# A helical minibinder against a Bacillales isomerase

The starting design was a 67-residue minibinder set against 1-(5-phosphoribosyl)-5-[(5-phosphoribosylamino)methylideneamino] imidazole-4-carboxamide isomerase from Bacillales. All structures and binding effects described here were computed, not measured.

Target sequence: MIIFPAIDIRNGKCVRLRQGDYNQETIYSNSPVEMAKEWEASGAEYLHTVDLDGAKSGESNNINIIQDVAQALSIPIQVGGGIRSLEVIDKYIQAGVSRVILGTAAITDSVFLQTAVESYAEKIAVSIDARNGFIATDGWTKNSTVEAIPFIKQLESIGVKTIIYTDILKDGMMSGPNFQELDAVQQATTMNIIASGGVTTEKDVQQLKTMNLYGAIIGKALYDGSIKLQDILEGEMDAR

Starting design: MTEEAADQAFLMIEDIELAAFAVSLYSQYLKDDGPKGAEHNIKKIIASAEALAEDTRDLKKFLEENA

The two are predicted to dock like this:
Amino acid sequence: MIIFPAIDIRNGKCVRLRQGDYNQETIYSNSPVEMAKEWEASGAEYLHTVDLDGAKSGESNNINIIQDVAQALSIPIQVGGGIRSLEVIDKYIQAGVSRVILGTAAITDSVFLQTAVESYAEKIAVSIDARNGFIATDGWTKNSTVEAIPFIKQLESIGVKTIIYTDILKDGMMSGPNFQELDAVQQATTMNIIASGGVTTEKDVQQLKTMNLYGAIIGKALYDGSIKLQDILEGEMDAR
Amino acid sequence: MTEEAADQAFLMIEDIELAAFAVSLYSQYLKDDGPKGAEHNIKKIIASAEALAEDTRDLKKFLEENA
């Protein structure tokens, strides 16, 4: 199982948001590149990055910062956050990003998703944000009627190879992952599943490993020291 | 319209698009599953169509208030 330390970027700084709330920001570093190098030096094999400012304009300094992170490391990175066009996907791929993560644009524009998968293949992943097994929009503002598992099966049929499954009620709460829901998702598809939300302890990581998940994104627990990256990488020496 | 109001309107459009997708998704399941899944799939189609109508009305009201 691949461990993905998370780097969320807002205004050029490493931050954490509580349940996606931009009004509940904690700043951890002024240098995403320095933070990324620290995770690589600690033995990380892949990084998860989020552009919280989004690609709202082509003048965002965050795309340049993500390029600097990708070029500073020997390990791959993936990026998400407001990616809604093939032009932006291409910019990230040309910047050296190994995987581009699509959110609501994958739900609301099936032609865009299909074209992205046809053009970039395994470099496209889809982020599924769920509340009680129902898909939430990027704003996480209300329940939808869309069940996550039916949507996940449709992504597989389109040719998506990797999904990120976030239980938004667990995200940043330090209360453990939704193991039951992750197991249901894992049994419903052959796609690579990256678990996100609620990873709190080394025992949580060990349980995710027994579920044959492709990966796990870990944020708050790594930054506050509840988990040491070196301690959860032990016993995975043959995963590469 | 302000940039903030425009951003909010795009989020409300995403809710509409998701409700419309749900109608399509559960209609395909109704077709594929046949009588076995009909009760569940029909309930989801109805709920999704009601959400679509409500979300469309909410966007219209929002645009009128922020014109």

Two binder helices lay across a patch of target loops and helices. On helix 1, Glu14 formed a salt bridge with target Arg84, Leu18 and Phe21 rested against target Val146, and Tyr26 and Tyr29 made hydrogen bonds to target Glu147 and Pro150, respectively. From helix 2, His40 and Lys44 met target Glu147, Ser48 bonded to target Thr145, and Asp55 paired with target Lys142.

Each trial mutated the working design, meaning the best binder up to that point. Residues numbered 84 and above belong to the target.

## The charged rim and the middle of helix 1

In trial 1, the Asp55→Glu variant was predicted to bind about as strongly as the starting design. On helix 2, the salt bridge with target Lys142 gave way to simple packing by the longer side chain. That ion pair appeared to be worth little, and the mutation was not kept.

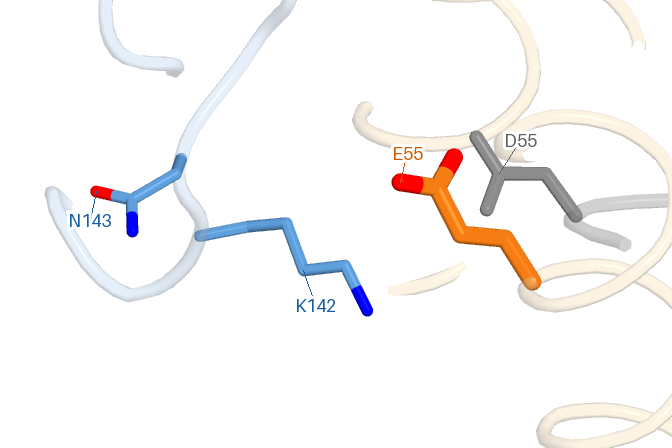
Asp55→Glu beside target Lys142 and Asn143, with the old side chain in gray, the new one in orange and target residues in blue. These views use one predicted model apiece and draw its polar contacts as dashes; the text counts only contacts that most of the models share.

In the Phe21→Val variant of trial 2, the modelled association with the target was far stronger. Phenylalanine, in the middle of helix 1, had touched target Val146 and Phe151, whereas valine kept only Phe151. However, binder Ala22 now reached target Thr145, and binder Leu25 settled against Phe151 and Gln154. The large ring had probably held its neighbours off the surface. This variant became the working design.

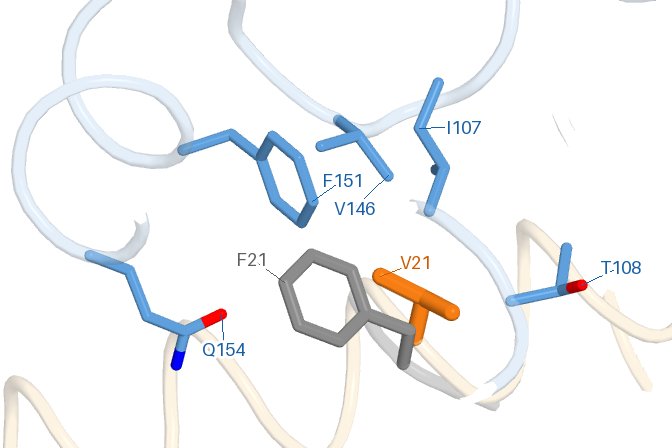
Phe21→Val among target Ile107, Thr108, Val146, Phe151 and Gln154.

For predicted binding, Leu11→Arg in trial 3 was harmful. Leucine, early in helix 1, had rested on target Asp138. Arginine only grazed that residue despite its complementary charge, and binder Glu14 lost its contact with target Thr104. Packing seemed to have been surrendered with no salt bridge in return, so Leu11 stayed.

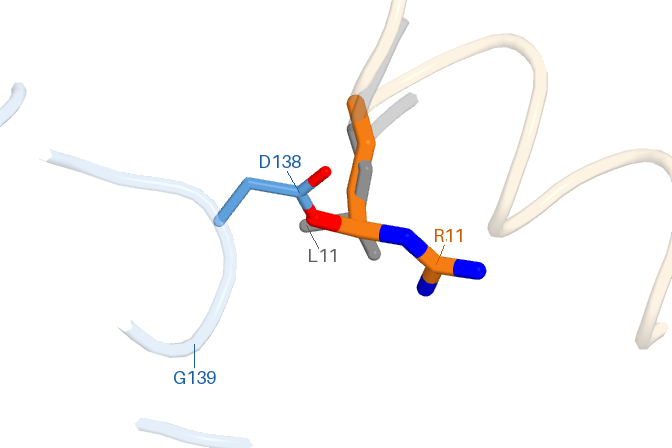
Leu11→Arg next to target Asp138 and Gly139.

With Ala22→Gln and Leu25→Ile present in trial 4, the binder's hold was expected to loosen greatly. Gln22 added hydrogen bonds to target Thr145, where alanine had only packed. Ile25 kept target Phe151 but exchanged Pro150 and Gln154 for Val146, and the binder sat differently. The new bonds may have come at the price of a poorer overall fit, although neither mutation could be blamed alone. Both were discarded.

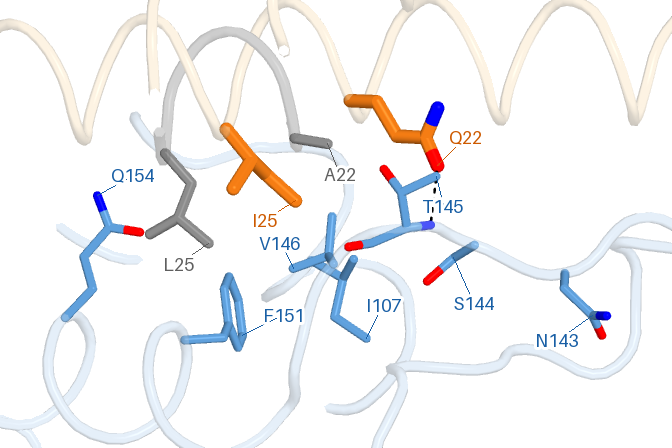
Ala22→Gln and Leu25→Ile with target residues including Thr145, Val146, Phe151 and Gln154.

## The polar face of helix 2

Upon His40→Lys and Asp55→Asn in trial 5, the complex was predicted to form more readily. Both positions gave up contacts: Lys40 found no stable partner to replace histidine's hydrogen bond to target Glu147, and Asn55 scarcely reached target Lys142. Elsewhere, binder Lys44 went from packing against Glu147 to forming a salt bridge with it, while binder Val21 and Ala22 gained contact with target Val146. The benefit was plausibly indirect and could not be divided between the mutations. Both entered the working design.

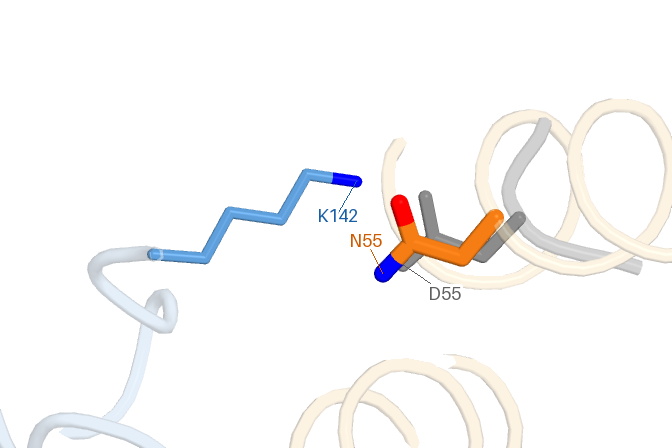
Asp55→Asn beside target Lys142.

For the Lys44→Met variant of trial 6, computed binding persisted essentially unchanged. Methionine lost the salt bridge with target Glu147 and leaned on Thr145. Binder Lys40 took over the bridge, and binder Asp15 gained a hydrogen bond to target Thr141, which may together have offset the loss. The working design retained Lys44.

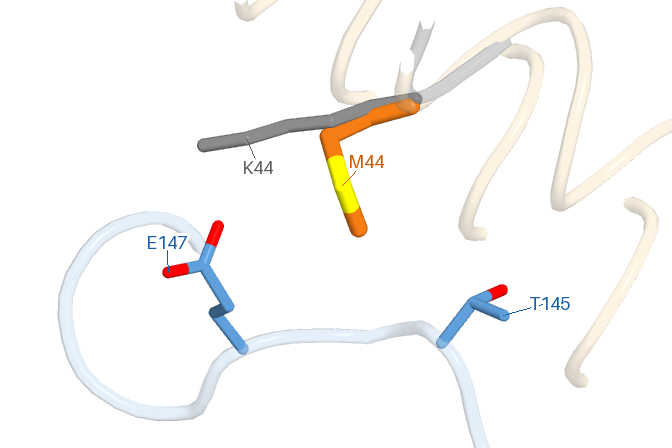
Lys44→Met near target Thr145 and Glu147.

## Along helix 1 and the neighbouring target loops

In trial 7, the Glu17→Ser variant was predicted to bind about as well as the working design. Both side chains lay against target Thr108, suggesting that this contact needed neither length nor negative charge. Glu17 remained.

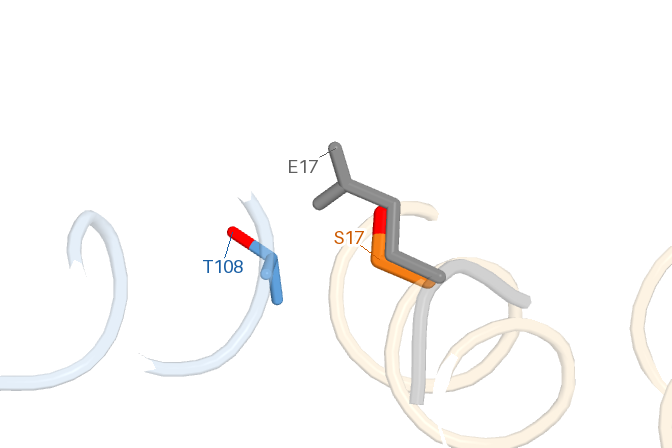
Glu17→Ser beside target Thr108.

In the variant carrying Leu25→Tyr and Tyr26→Phe, trial 8, the predicted association was far weaker. Leu25 had fitted against target Pro150, Phe151 and Gln154. Tyr26 had made hydrogen bonds to the backbone of target Thr145 and Glu147 and to the Glu147 side chain. The variant could not be placed reliably, so its contacts were unknown. Added bulk at 25 and loss of the hydroxyl at 26 were both plausible causes, and neither mutation was kept.

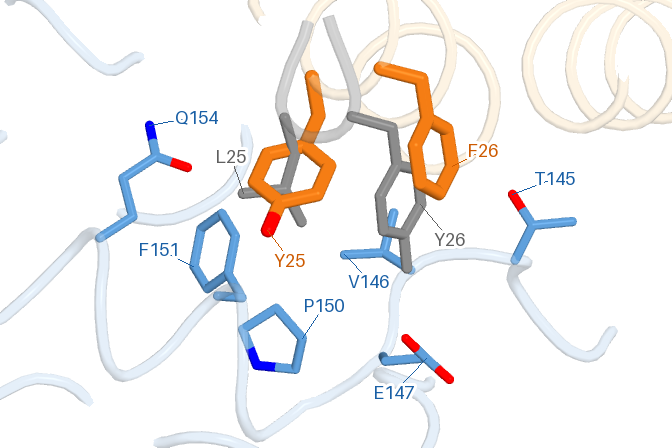
Leu25→Tyr and Tyr26→Phe with target Thr145, Val146, Glu147, Pro150, Phe151 and Gln154.

For modelled binding, the pairing of Glu14→Lys and Ala51→Met in trial 9 was very harmful. In the working design, Glu14 only brushed target Thr104, Thr137 and Asp138. Lysine formed a salt bridge with Asp138 but brought its positive charge close to target Arg84. On helix 2, Met51 pressed against target Thr145, which alanine had hardly reached, and binder Asn55 gained a hydrogen bond to target Lys142. Charge repulsion or crowding may have outweighed these gains, and both mutations were dropped.

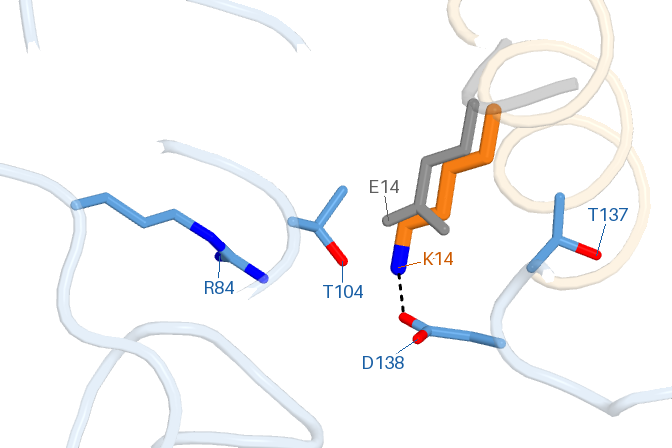
Glu14→Lys among target Arg84, Thr104, Thr137 and Asp138.

With Tyr26→Thr in place in trial 10, the binder's grip was expected to slacken sharply. No dependable bound arrangement emerged. Threonine has a hydroxyl too, but it was probably too short to reproduce tyrosine's bonds to target Thr145 and Glu147. Tyr26 was retained.

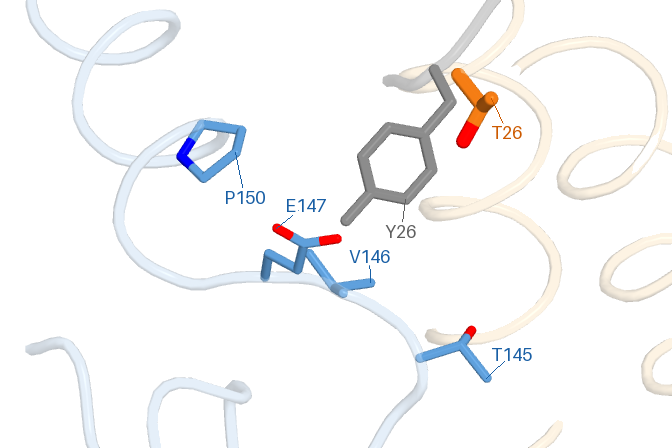
Tyr26→Thr with target Thr145, Val146, Glu147 and Pro150.

Upon Leu11→His in trial 11, the complex was predicted to form about as readily as before. Histidine preserved leucine's packing against target Asp138, added a hydrogen bond to its backbone and reached Gly139. Unlike arginine it stayed on the loop, but the new bond perhaps only repaid the cost of displacing water from polar groups. The mutation was not adopted.

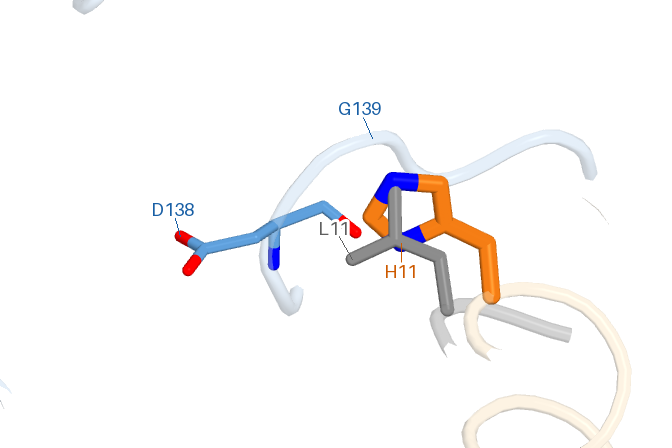
Leu11→His next to target Asp138 and Gly139.

For the Asp15→Thr variant of trial 12, computed binding stayed much the same. Aspartate had made only glancing contact with target Thr137, whereas threonine lay against target Trp140, and binder Glu54 gained a salt bridge with target Lys142. The contacts did not explain why these additions brought no benefit. Asp15 stayed.

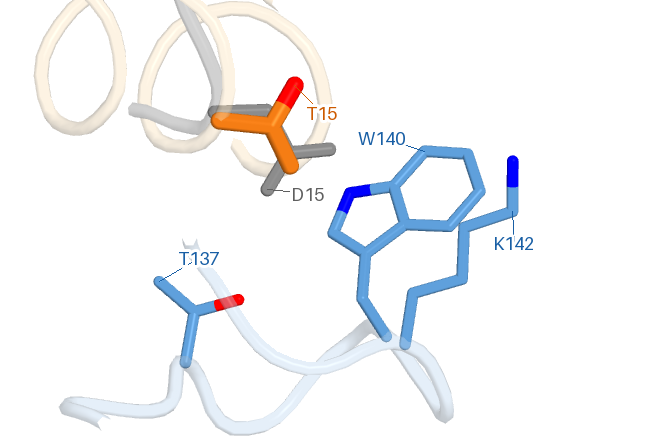
Asp15→Thr near target Thr137, Trp140 and Lys142.

## Opposite target Thr145 and Val146

In trial 13, the Ala22→Phe variant was predicted to bind far less strongly than the working design. Alanine's methyl group had sat directly against target Thr145 and Val146, and with phenylalanine the binder found no convincing position. There was probably no room for a ring where helix 1 ran so close to the loop. The mutation was rejected.

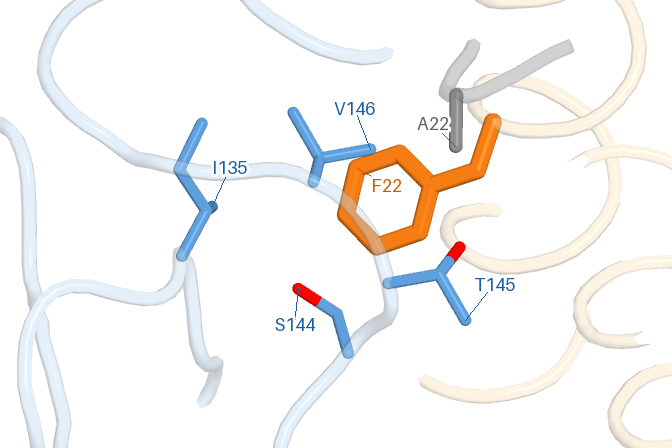
Ala22→Phe with target Ile135, Ser144, Thr145 and Val146.

In the Ser48→Leu variant of trial 14, the modelled association was much weaker. Serine, on helix 2, had made a hydrogen bond to target Thr145, whereas the variant's placement was uncertain. Leucine both removed the hydroxyl and added bulk, and either could have unsettled this close polar contact. Ser48 remained.

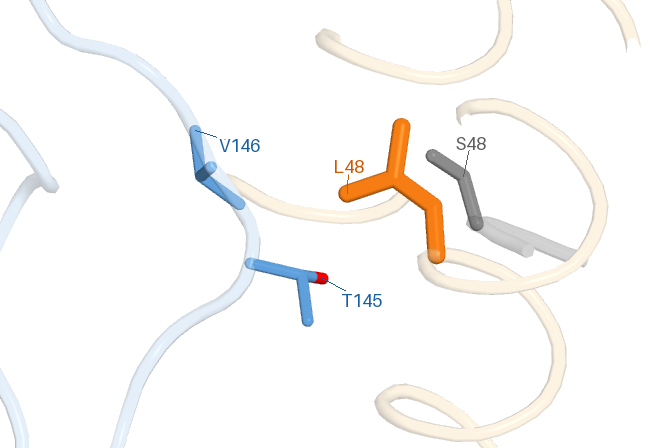
Ser48→Leu beside target Thr145 and Val146.

For predicted binding, Ala22→Gly in trial 15 was beneficial. Glycine gave up alanine's packing against target Thr145 and only skimmed Val146. Binder Val21 also lost its contact with Val146, and binder Tyr26 kept its hydrogen bonds to target Glu147 but no longer packed against it. These losses did not explain the gain, and glycine usually destabilizes a helix. One possibility, consistent with the glutamine and phenylalanine variants, was that even a methyl group crowded this spot. Gly22 joined the working design.

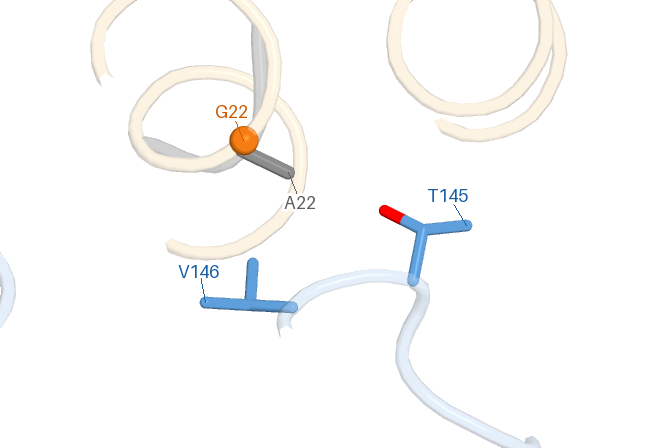
Ala22→Gly beside target Thr145 and Val146.

## The target helix at Pro150 and Phe151

With Leu25→Phe present in trial 16, the binder's hold was expected to loosen markedly. The ring touched the same target residues as leucine, namely Pro150, Phe151 and Gln154, but its neighbours shifted. Binder Tyr29 lost both its hydrogen bond and its packing at Pro150, binder Val21 traded Phe151 for target Thr108, and binder Tyr26 gained contact with target Val146. The larger side chain appeared to wedge apart the surrounding interface, so Leu25 stayed.

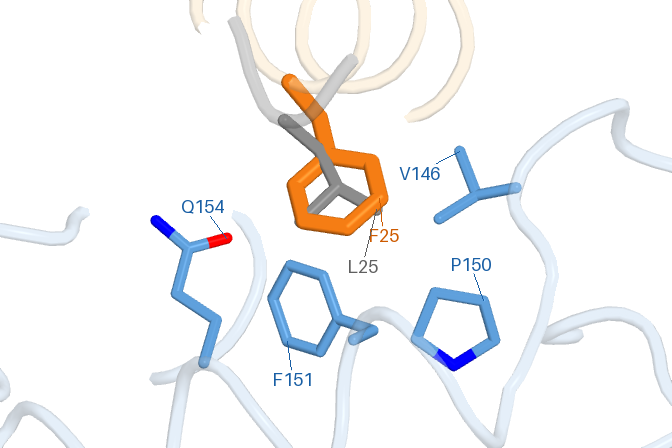
Leu25→Phe among target Val146, Pro150, Phe151 and Gln154.

Upon Asp15→Asn and Leu25→Tyr in trial 17, the complex was predicted to form far less readily. Asp15 had lain at the fringe of target Thr137 and Thr141, while Leu25 had nestled against the target helix. The variant gave no trustworthy structure for comparison. Tyrosine was the likelier cause, given the effect of phenylalanine at 25 and the tolerance of threonine at 15, but it was never tested alone. Neither mutation was kept.

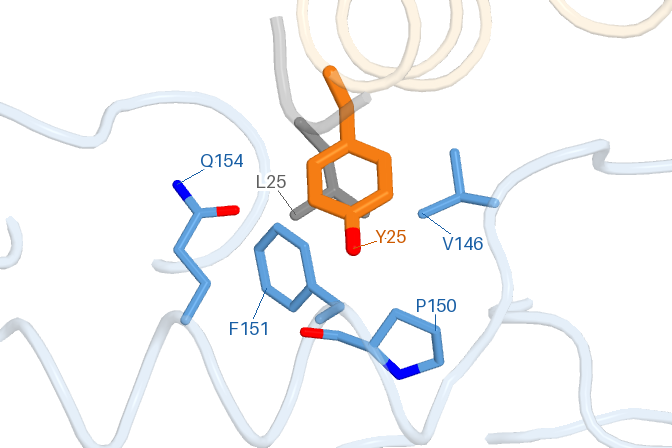
Leu25→Tyr among target Val146, Pro150, Phe151 and Gln154.

## The interface as a whole

The best design carried Phe21→Val, Ala22→Gly, His40→Lys and Asp55→Asn, and was predicted to bind far more strongly than the starting design.

Final design: MTEEAADQAFLMIEDIELAAVGVSLYSQYLKDDGPKGAEKNIKKIIASAEALAENTRDLKKFLEENA

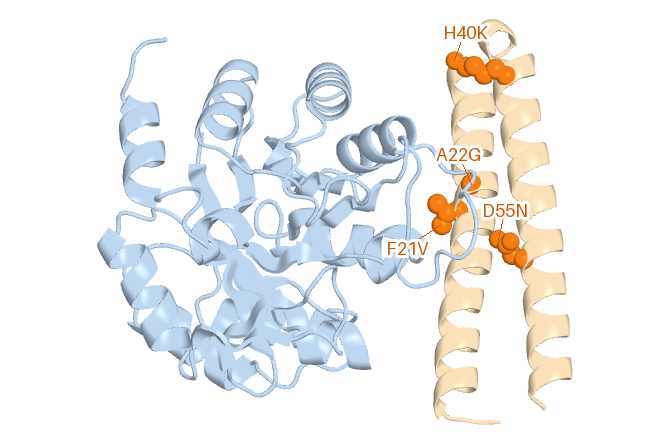
The final complex, with the target in pale blue, the binder in pale orange and side chains that differ from the start as orange spheres.

The predictions favored a binder with compact side chains facing the target from Thr145 to Gln154: valine at 21, glycine at 22 and leucine at 25. Around these, they favored tyrosine at 26 to bond with target Thr145 and Glu147, and serine at 48 to bond with Thr145. Binder Leu18, against target Ile135 and Val146, and binder Tyr29, at target Pro150, also carried the modelled interface, although neither was varied.

The rim was more permissive. Binder positions 15, 17, 44 and 55 each accepted a substitution, with a lysine at either 40 or 44 able to pair with target Glu147, while position 11 tolerated histidine but not arginine. The predictions argued against aromatic rings at 21, 22 and 25, a short side chain at 26, a bulky nonpolar one at 48, and lysine at 14 combined with methionine at 51. On this surface, they favored an uncrowded central fit over additional contacts at the edges.